# A helical minibinder against an HxlR-family regulator

The target was an HxlR-family transcriptional regulator from Terriglobus roseus, or possibly one domain of it. Its binding site was a mostly helical surface, with hydrophobic side chains set among polar ones.

Target sequence: MPVDRKRFSSCPIERTLAVLSGRWKAVVVLNLFSGSKRYSDLLRHATGVTERVLTQVLRELEEDGVVQKTDGFWRLTELGFNLIAAMNGLLAWGVQHANALPER

The binder had 90 residues and met the site with two helices.

Starting sequence: PPPNSPGGRRAARRRRRRQLRRQLRETLALLDMNYRLLDYYYALIREAKKRPSAKARRHIRRLYAIIRSVKKAIRVFYRKERELYRALAQ

Backbone model:
């Protein structure tokens, strides 16, 4: 048996939402897509996020296996890239239906 | 100005064009993201081919499945890009 890691619901949608829940999860993941970054770079680029919140978000994403920290740089794992690729269905939906979901 | 006045109609056209430009920038960013995803996954396939194994072949099959979905997304975003350029040309 593999060593137990963080456990998720057996429901695929609940597993996915557990990874992406919260205001800043997707923002940080997309920010790291452009390349590995130091904490200070992420804090600067994610306008409006506090240090407390950013630290929490990075820890949760790391626990979920989406990001990792190496030599002071945060980066996406392969799971993180796969998550971005999977979000394309939702991104396409948002793009295709912009008129039905009008901007504020 | 009142929405049906000449000033109101001009304001509405400017708002619509700004909206269209924002959507175009977002769509172009999504296209760029997906072309870079293709680069990433093709690089993973090249690395996996250096040490062939049954495990590597399974991994490569999964990577090609992801690439197919990325290409599908590119087609959707490209279609939207063309739509937006046509709307902005009017």
């Amino acid at each position: 048996m593999p060593v137990d890691r963080k456990r998720f619901s057996s429901c695929p949608i609940e597993r996915t939402l557990a990874v992406l829940s919260g205001r800043w999860k997707a923002v940080v993941v997309l920010n790291l897509f452009s390349g590995s970054k130091r904490y200070s770079d992420l804090l600067r680029h994610a306008t409006g996020v506090t240090e407390r919140v950013l630290t929490q978000v990075l820890r949760e994403l790391e626990e979920d296996g989406v990001v990792q920290k190496t030599d002071g740089f945060w980066r996406l794992t392969e799971l993180g890239f796969n998550l971005i690729a999977a979000m394309n269905g939702l991104l396409a939906w948002g793009v295709q239906h912009a008129n039905a979901l009008p901007e504020r | 100005p009142p929405p049906n006045s000449p000033g109101g109609r001009r304001a509405a056209r400017r708002r619509r064009r700004r909206q269209l430009r924002r959507q175009l920038r977002e769509t172009l960013a999504l296209l760029d993201m997906n072309y870079r995803l293709l680069d990433y996954y093709y690089a993973l396939i090249r690395e996996a081919k250096k040490r062939p194994s049954a495990k590597a072949r399974r991994h490569i099959r999964r990577l090609y499945a992801i690439i197919r979905s990325v290409k599908k997304a590119i087609r959707v975003f490209y279609r939207k890009e063309r739509e937006l350029y046509r709307a902005l040309a009017q």

The site ran from the target's Glu78 past Phe81, Ala85, Asn88, Leu91 and Val95 to Glu103 in a loop, with Phe33 alongside. Each step made several swaps in the parent sequence, meaning the best design up to that point. All structures and changes in binding were computed, and none was checked by experiment.

## Step 1: R36I/Y40F/A73N/F77H

In the binder's first helix, Arg36 lay against the target's Phe33 and Tyr40 against Phe81. In its second, Ala73 met the target's Asn88, and Phe77 covered Leu91, Ala92 and Val95. The predicted effect on binding was a probable impairment.

Ile36 and Phe40 kept the old contacts, but Asn73 only grazed Asn88 and His77 held only Ala92. A smaller, more polar ring may have suited this hydrophobic patch poorly.

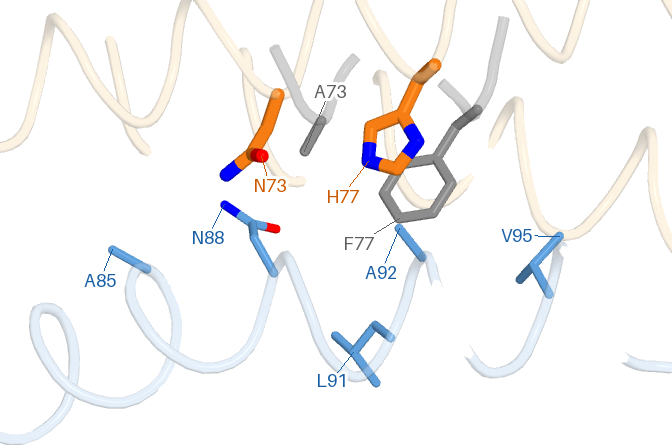
F77H and A73N near the target's Asn88, Leu91, Ala92 and Val95, with old side chains gray, new ones orange and target residues blue. In every panel, a dashed line is a polar contact in that particular model; the text follows the consensus of the predictions, so the two can differ.

## Step 2: L30K/Y40I/H59V/F77H

The binder's Leu30 touched the target's Leu91, and its His59 hydrogen-bonded to Glu78. Its Tyr40 and Phe77 rested on the target's Phe81 and the Leu91 patch, respectively. Compared with the parent sequence, predicted binding was far weaker.

No reliable pose emerged. A charge beside Leu91 and the loss of a hydrogen-bonding group were both plausible costs.

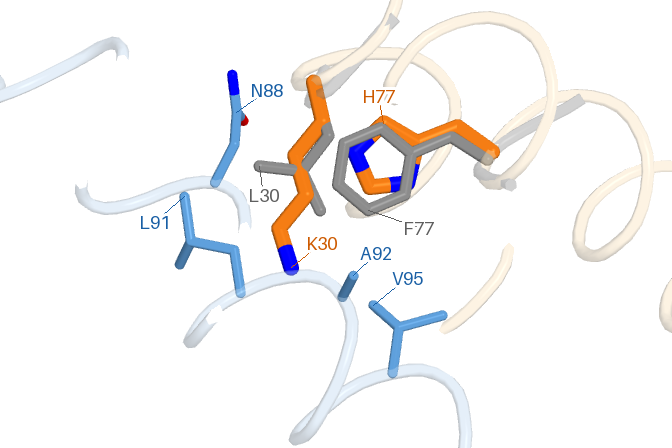
F77H and L30K near the target's Leu91 and Val95, with the variant laid onto the parent's pose.

## Step 3: R22H/L37Q/L63F/F77Y

The binder's Arg22 formed a salt bridge with the target's Glu103, while Leu37 nestled among the target's Phe33, Ile84 and Ala85. Binder Leu63 brushed Glu78, and Phe77 covered the Leu91 patch. Against the parent sequence, the variant lost heavily on predicted affinity.

Its placement was uncertain. Glutamine probably fitted the nonpolar surroundings of position 37 badly, and histidine, usually neutral, would have been a poor partner for glutamate.

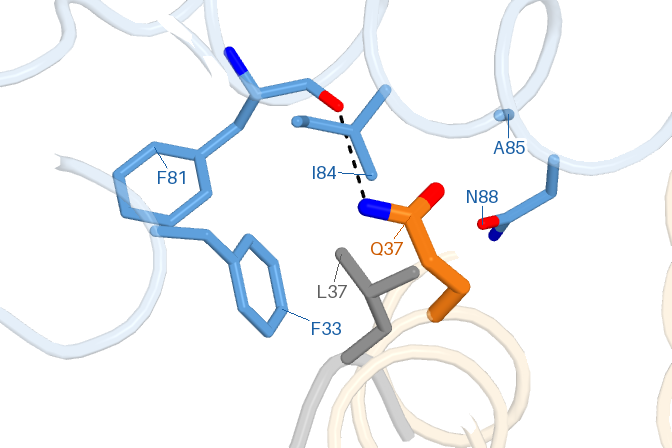
L37Q beside the target's Phe33, Ile84 and Ala85.

## Step 4: L44Y/F77Y

Tyrosines replaced the binder's Leu44, which leaned on the target's Glu78, and Phe77, which lay over Leu91, Ala92 and Val95. The resulting sequence was predicted to bind more loosely.

Tyr44 added a hydrogen bond to Glu78. Tyr77 bonded to Asn88 and to the target backbone at Asn88 and Ala92, but left Leu91 and Val95, while the binder's Tyr41 lost its packing with Phe81. Hydroxyl groups must shed water to bond at an interface, and these apparently did not repay that cost.

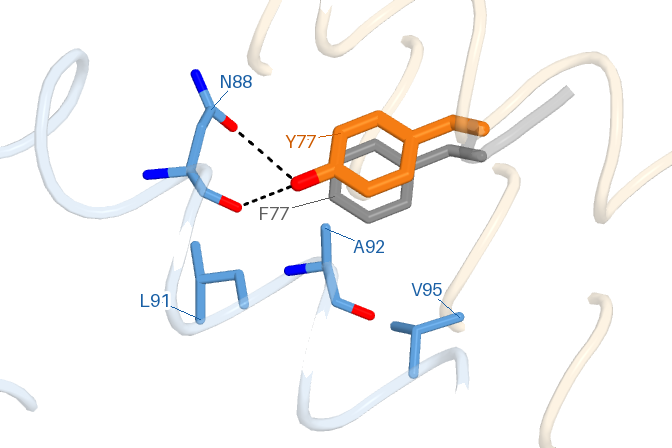
F77Y beside the target's Asn88, Leu91, Ala92 and Val95.

## Step 5: R16I/Q19P/L37R/Y41L

The binder's Arg16 had no lasting contact, Gln19 skimmed the target's Glu103, and Leu37 sat against Phe33, Ile84 and Ala85. Its Tyr41 touched the target's Phe81 and Ala85 and hydrogen-bonded to Asn82 and the backbone of Phe81 and Asn82. The model indicated a severe impairment of binding.

No dependable complex was found. Proline could have disrupted the first helix, arginine brought charge to a hydrophobic spot, and leucine could not make tyrosine's hydrogen bonds.

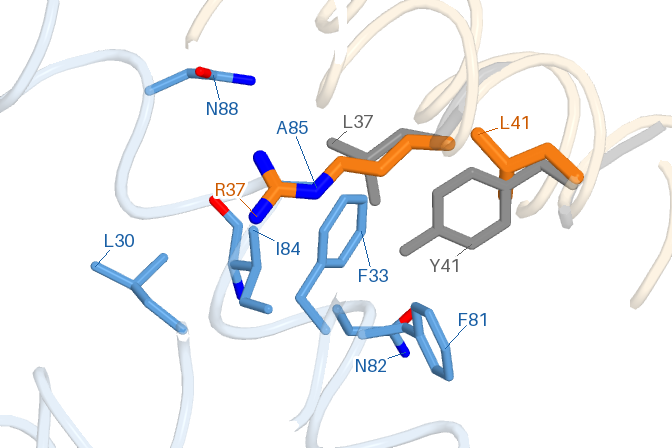
L37R and Y41L near the target's Phe33, Phe81 and Asn82, with the variant laid onto the parent's pose.

## Step 6: M33W/L37E/Y40F/F77A

The binder's Met33 and Leu37 shared the target's Phe33 and Ile84, with Tyr40 nearby on Phe81 and Phe77 farther along at Leu91. Computed binding was much weaker than for the parent sequence.

The pose was unresolved. Tryptophan may have crowded one hydrophobic patch and glutamate buried a charge in it, while alanine would have left the other uncovered.

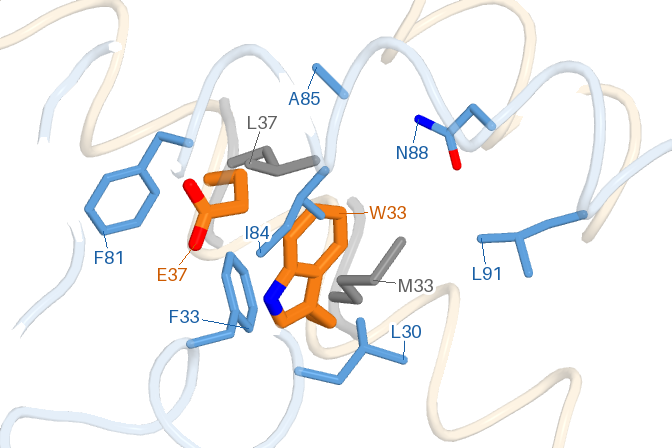
M33W and L37E near the target's Phe33 and Ile84, with the variant laid onto the parent's pose.

## Step 7: R22Y/L37V/Y40S/A73S

These swaps replaced the binder's Arg22, paired with the target's Glu103, and Leu37, Tyr40 and Ala73, whose target partners included Ile84, Phe81 and Asn88, respectively. The variant fell far behind on predicted affinity.

It could not be placed with confidence. The salt bridge was no longer possible, and valine and serine were probably too short to replace the packing at positions 37 and 40.

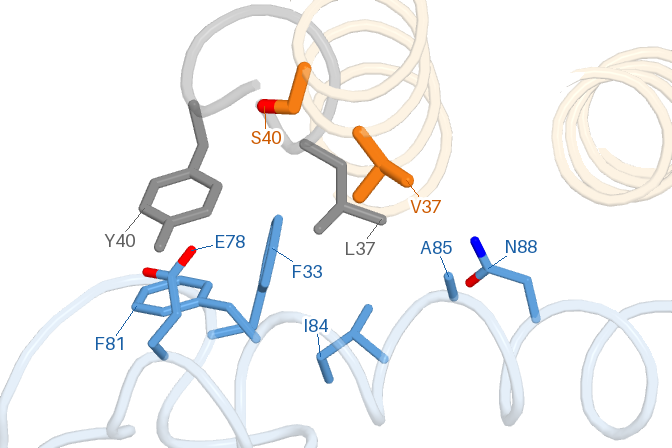
L37V and Y40S near the target's Phe33, Phe81 and Ile84.

## Step 8: M33S/R36F/L44F/K80N

The binder's Met33 and Arg36 both touched the target's Phe33, Leu44 met Glu78, and Lys80 lay against Val95. The new sequence was expected to bind far more loosely.

No trustworthy pose resulted. Short, polar serine and asparagine may have stripped nonpolar cover from both ends of the site.

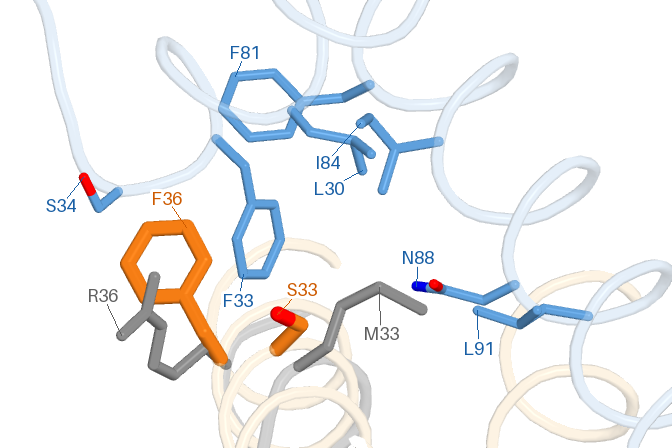
M33S and R36F near the target's Phe33 and Ile84.

## Step 9: E26A/K80M

The binder's Glu26, in the first helix, had no persistent contact, and Lys80, in the second, touched only the target's Val95. The predicted effect on binding was a large improvement, and the variant became the parent sequence.

Met80 spread across Ala92, Val95 and Gln96, and Ala26 lightly met Val95. The binder's Gln19 reached the target's Ala98, Arg22 added packing against Glu103, and Gln23 hydrogen-bonded to the Val95 backbone. Some contacts lapsed, including that of binder Phe77 with Leu91. Removing charges around Val95 probably let the helices settle there, though neither swap was tested alone.

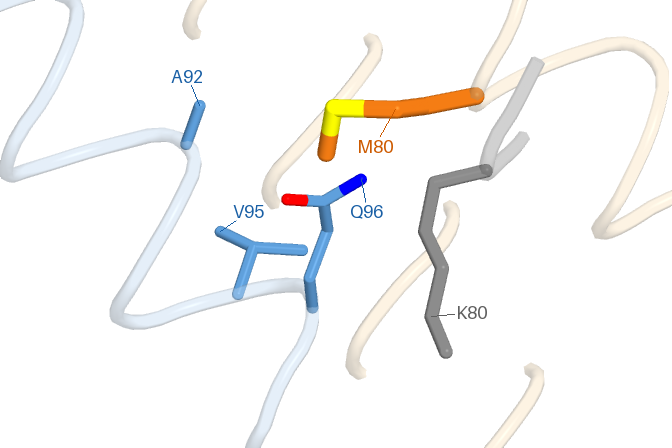
K80M beside the target's Ala92, Val95 and Gln96.

## Step 10: Q19L/A43G/E83Q/L84Y

The binder's Gln19 now touched the target's Ala98, while its Ala43, Glu83 and Leu84 had no regular partners. Predicted binding was stronger than for the parent sequence, and all four swaps were carried forward.

Leu19 packed against Ala98 and Asn99, and Tyr84 reached Val95, whereas Gly43 and Gln83 made no lasting contact. Wider nonpolar coverage at this end of the site was the likeliest explanation.

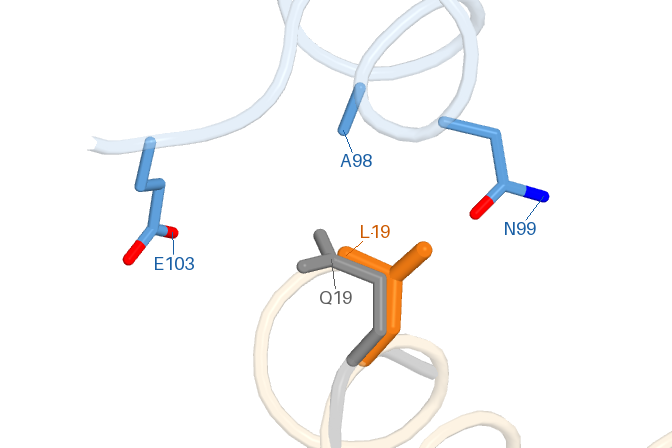
Q19L beside the target's Ala98, Asn99 and Glu103.

## Step 11: H59K/Y84L

The binder's His59 hydrogen-bonded to the target's Glu78, and its Tyr84 rested on Val95. Against the new parent sequence, the variant lost on predicted affinity.

Lys59 formed a salt bridge with Glu78, but Leu84 did not hold Val95. An ion pair open to water often gains little, and this one may not have offset the lost packing.

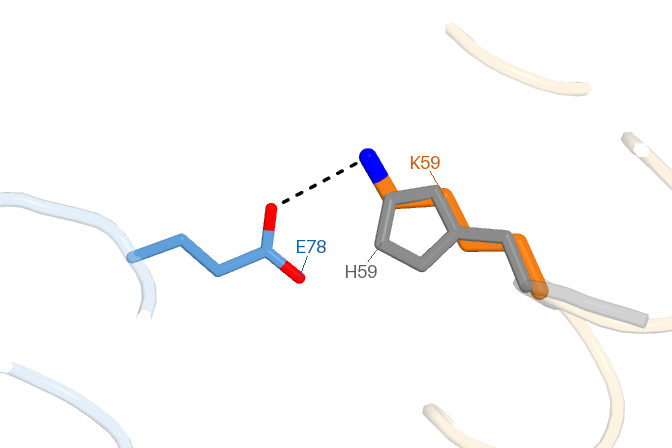
H59K beside the target's Glu78.

## Step 12: L37Y/Y40R/I66E/F77Q

The binder's Leu37 and Tyr40 covered the target's Phe33 and Phe81 region. Its Ile66 skirted Asn82 and Ala85, and Phe77 now sat against Asn88 and Ala92. The variant was modelled as binding much more loosely.

Its position was indeterminate. Tyrosine was perhaps too bulky for position 37, and the other swaps made the binding face considerably more polar.

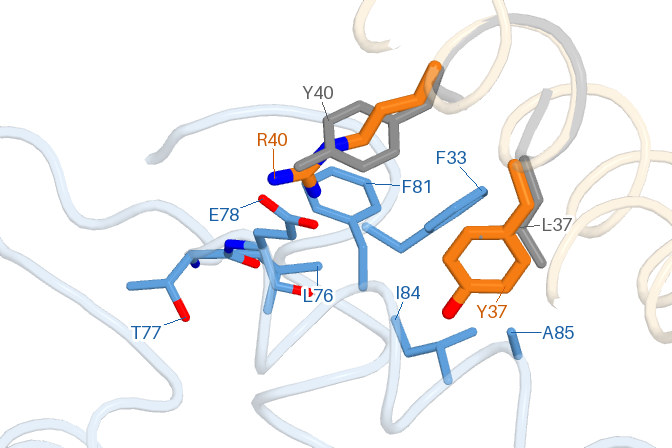
L37Y and Y40R near the target's Phe33, Phe81 and Ile84, with the variant laid onto the parent's pose.

## Step 13: L19Q/M33L/Y35F/Y84L

The binder's Leu19 touched the target's Ala98 and Asn99, Met33 touched Phe33 and Ile84, and Tyr84 touched Val95. Binder Tyr35 had no steady partner. The prediction was a probable impairment of binding.

Leu33 preserved methionine's contacts and Phe35 stayed uninvolved. Gln19 lost Asn99, Leu84 lost Val95, and the binder's Phe77 slipped from Asn88. Undoing the packing gained in step 10 seemed the main cost.

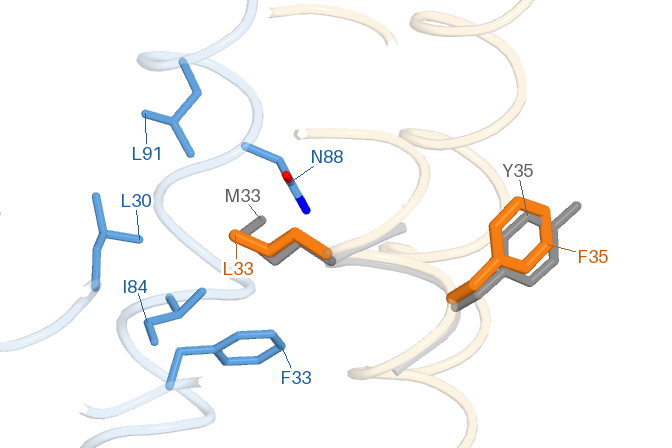
M33L and Y35F, shown with the target's Leu30, Phe33 and Ile84.

## Step 14: Y41F/A73M/M80I/Y85R

The binder's Tyr41 hydrogen-bonded at the target's Phe81 and Asn82, Ala73 met Asn88, and Met80 spanned Ala92, Val95 and Gln96. Binder Tyr85 made no regular contact. Computed binding was weaker than for the parent sequence.

Met73 and Ile80 kept their predecessors' partners, and Arg85 found none. Phe41 still touched Phe81 but made no hydrogen bonds, and the binder's Gln23 moved from the target's Val95 to Glu103. The missing hydroxyl was a likely contributor.

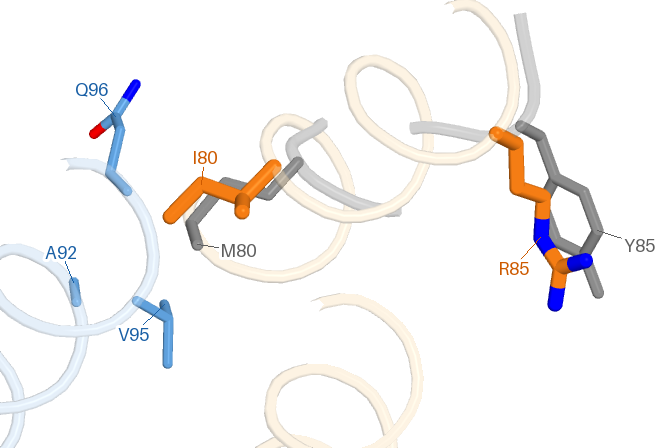
M80I and Y85R, shown with the target's Ala92, Val95 and Gln96.

## Step 15: Y41F/Y84L

This pair replaced the binder's Tyr41, bonded at the target's Phe81 and Asn82, and Tyr84, which lay on Val95. The variant lost to the parent sequence on predicted affinity.

The hydrogen bonds and that Val95 contact disappeared, and the binder's Leu19 left Ala98. New packing by binder Leu37, Tyr40 and Ile66 near the target's Phe81 apparently could not compensate.

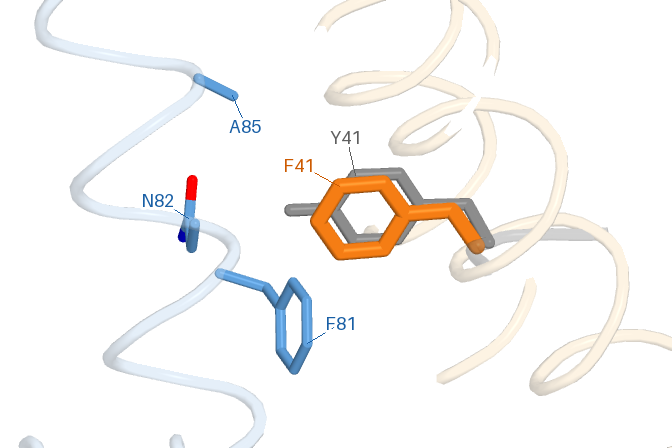
Y41F beside the target's Phe81, Asn82 and Ala85.

## Step 16: L30F/F77V

The binder's Leu30 touched the target's Leu91, and its Phe77 touched Asn88 and Ala92. The sequence containing these swaps was predicted to bind far more loosely.

No convincing pose remained. Both replacements were hydrophobic, so shape probably mattered: phenylalanine may have crowded Leu91, while valine offered less reach and favors helices less.

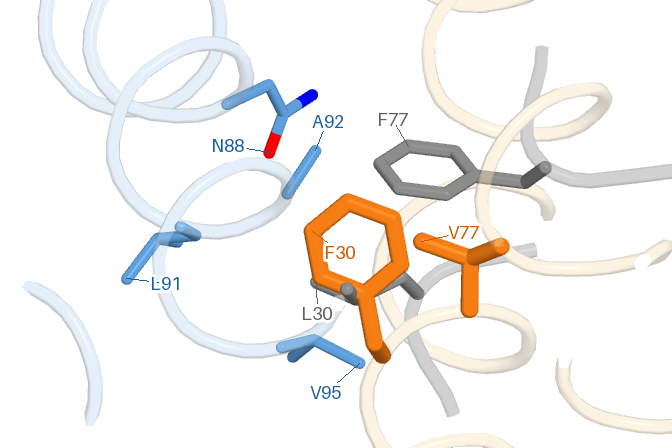
L30F and F77V near the target's Asn88, Leu91 and Ala92.

## Step 17: Y41F/M80I/Y84L/Y85R

The binder's Tyr41 bonded at the target's Phe81 and Asn82, Met80 and Tyr84 shared Val95, and Tyr85 had no partner. The computed effect was a probable impairment of binding.

Phe41 again lacked hydrogen bonds. Ile80 kept Ala92 and Gln96, but it, Leu84 and the binder's Gln23 no longer packed against Val95. Binder Ile66 gained Asn82 and Phe77 regained Leu91, seemingly too little in exchange.

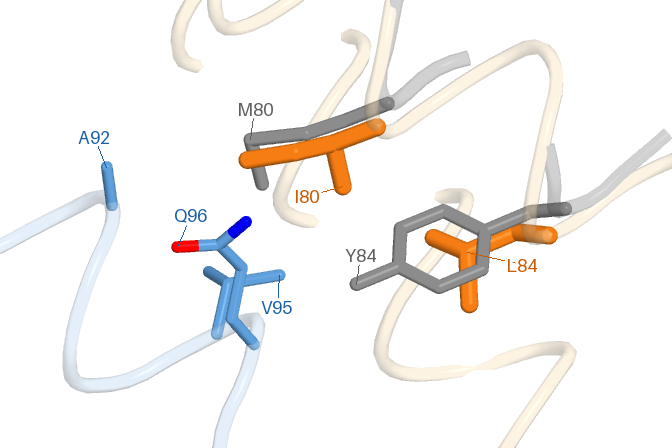
M80I and Y84L near the target's Ala92, Val95 and Gln96.

## Step 18: M33N/V70F/A73I/M80T

The binder's Met33 lay on the target's Phe33 and Ile84, and Met80 on Ala92, Val95 and Gln96. Its Val70 grazed Ala85, and Ala73 met Asn88. Predicted binding was far weaker than for the parent sequence.

The complex was poorly defined. Short polar residues probably could not replace the methionines, and added bulk at positions 70 and 73 may have held the second helix away.

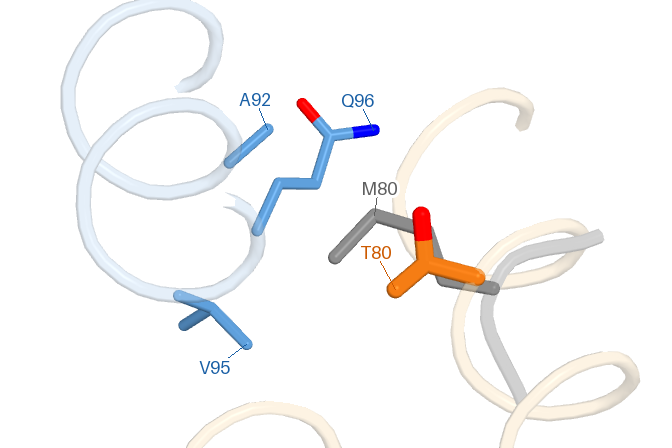
M80T near the target's Ala92, Val95 and Gln96, with the variant laid onto the parent's pose.

## Step 19: L19Y/L37I

The binder's Leu19 touched the target's Ala98 and Asn99, and Leu37 touched Phe33, Ile84 and Ala85. The variant lost by a wide margin on predicted affinity.

Tyr19 kept both partners, but Ile37 retained only Ile84. The binder's Gln23 and Tyr41 lost their hydrogen bonds to the target backbone at Val95 and Phe81, respectively. Isoleucine branches closer to the backbone than leucine, and that difference may have unsettled the whole helix.

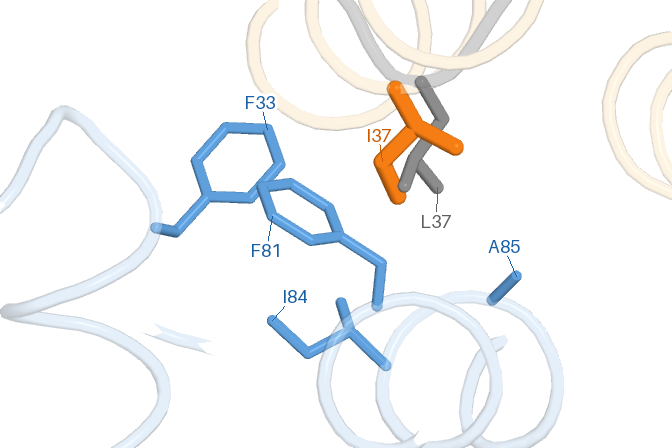
L37I beside the target's Phe33, Phe81, Ile84 and Ala85.

## What the target wanted from a binder

The best design was the one from step 10, carrying Q19L/E26A/A43G/K80M/E83Q/L84Y. Its modelled interface was confident, and it was predicted to bind far better than the starting design.

Final sequence: PPPNSPGGRRAARRRRRRLLRRQLRATLALLDMNYRLLDYYYGLIREAKKRPSAKARRHIRRLYAIIRSVKKAIRVFYRMERQYYRALAQ

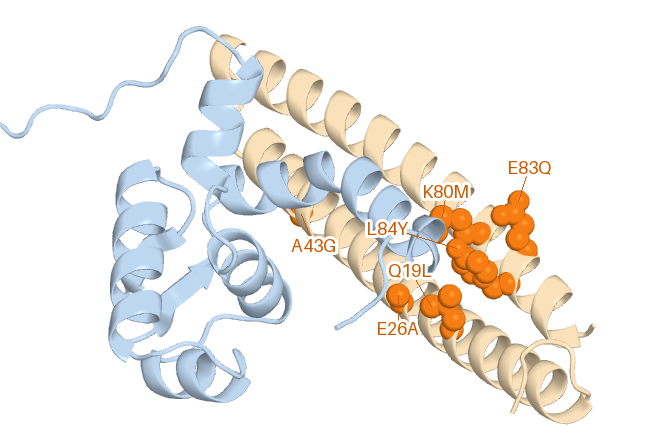
The whole final complex, with the target pale blue, the binder pale orange and side chains that differ from the start as orange spheres.

The predictions favored closely fitted hydrophobic side chains along the site. The binder's Met33 and Leu37 covered the target's Phe33 and Ile84, Tyr40 met Phe81, Leu30 met Leu91, and Phe77 lay over Asn88 and Ala92. Every variant that altered Leu37 or Phe77 fared worse, although always with other swaps present.

Around the target's Val95 and Ala98, they favored uncharged binder residues: a small Ala26, a flexible Met80, an aromatic Tyr84 and an aliphatic Leu19. The favored polar links ran from binder Tyr41 to the target's Asn82 and nearby backbone, His59 to Glu78, Gln23 to the Val95 backbone and Arg22 to Glu103. The bond from binder Asn34 to Asn88 was retained but never tested.

The predictions argued against putting charged or short polar residues on the hydrophobic patches, removing the Tyr41 hydroxyl, or giving up packing for a new hydrogen bond or salt bridge. They also discouraged treating hydrophobic residues as interchangeable, particularly at binder positions 37 and 77.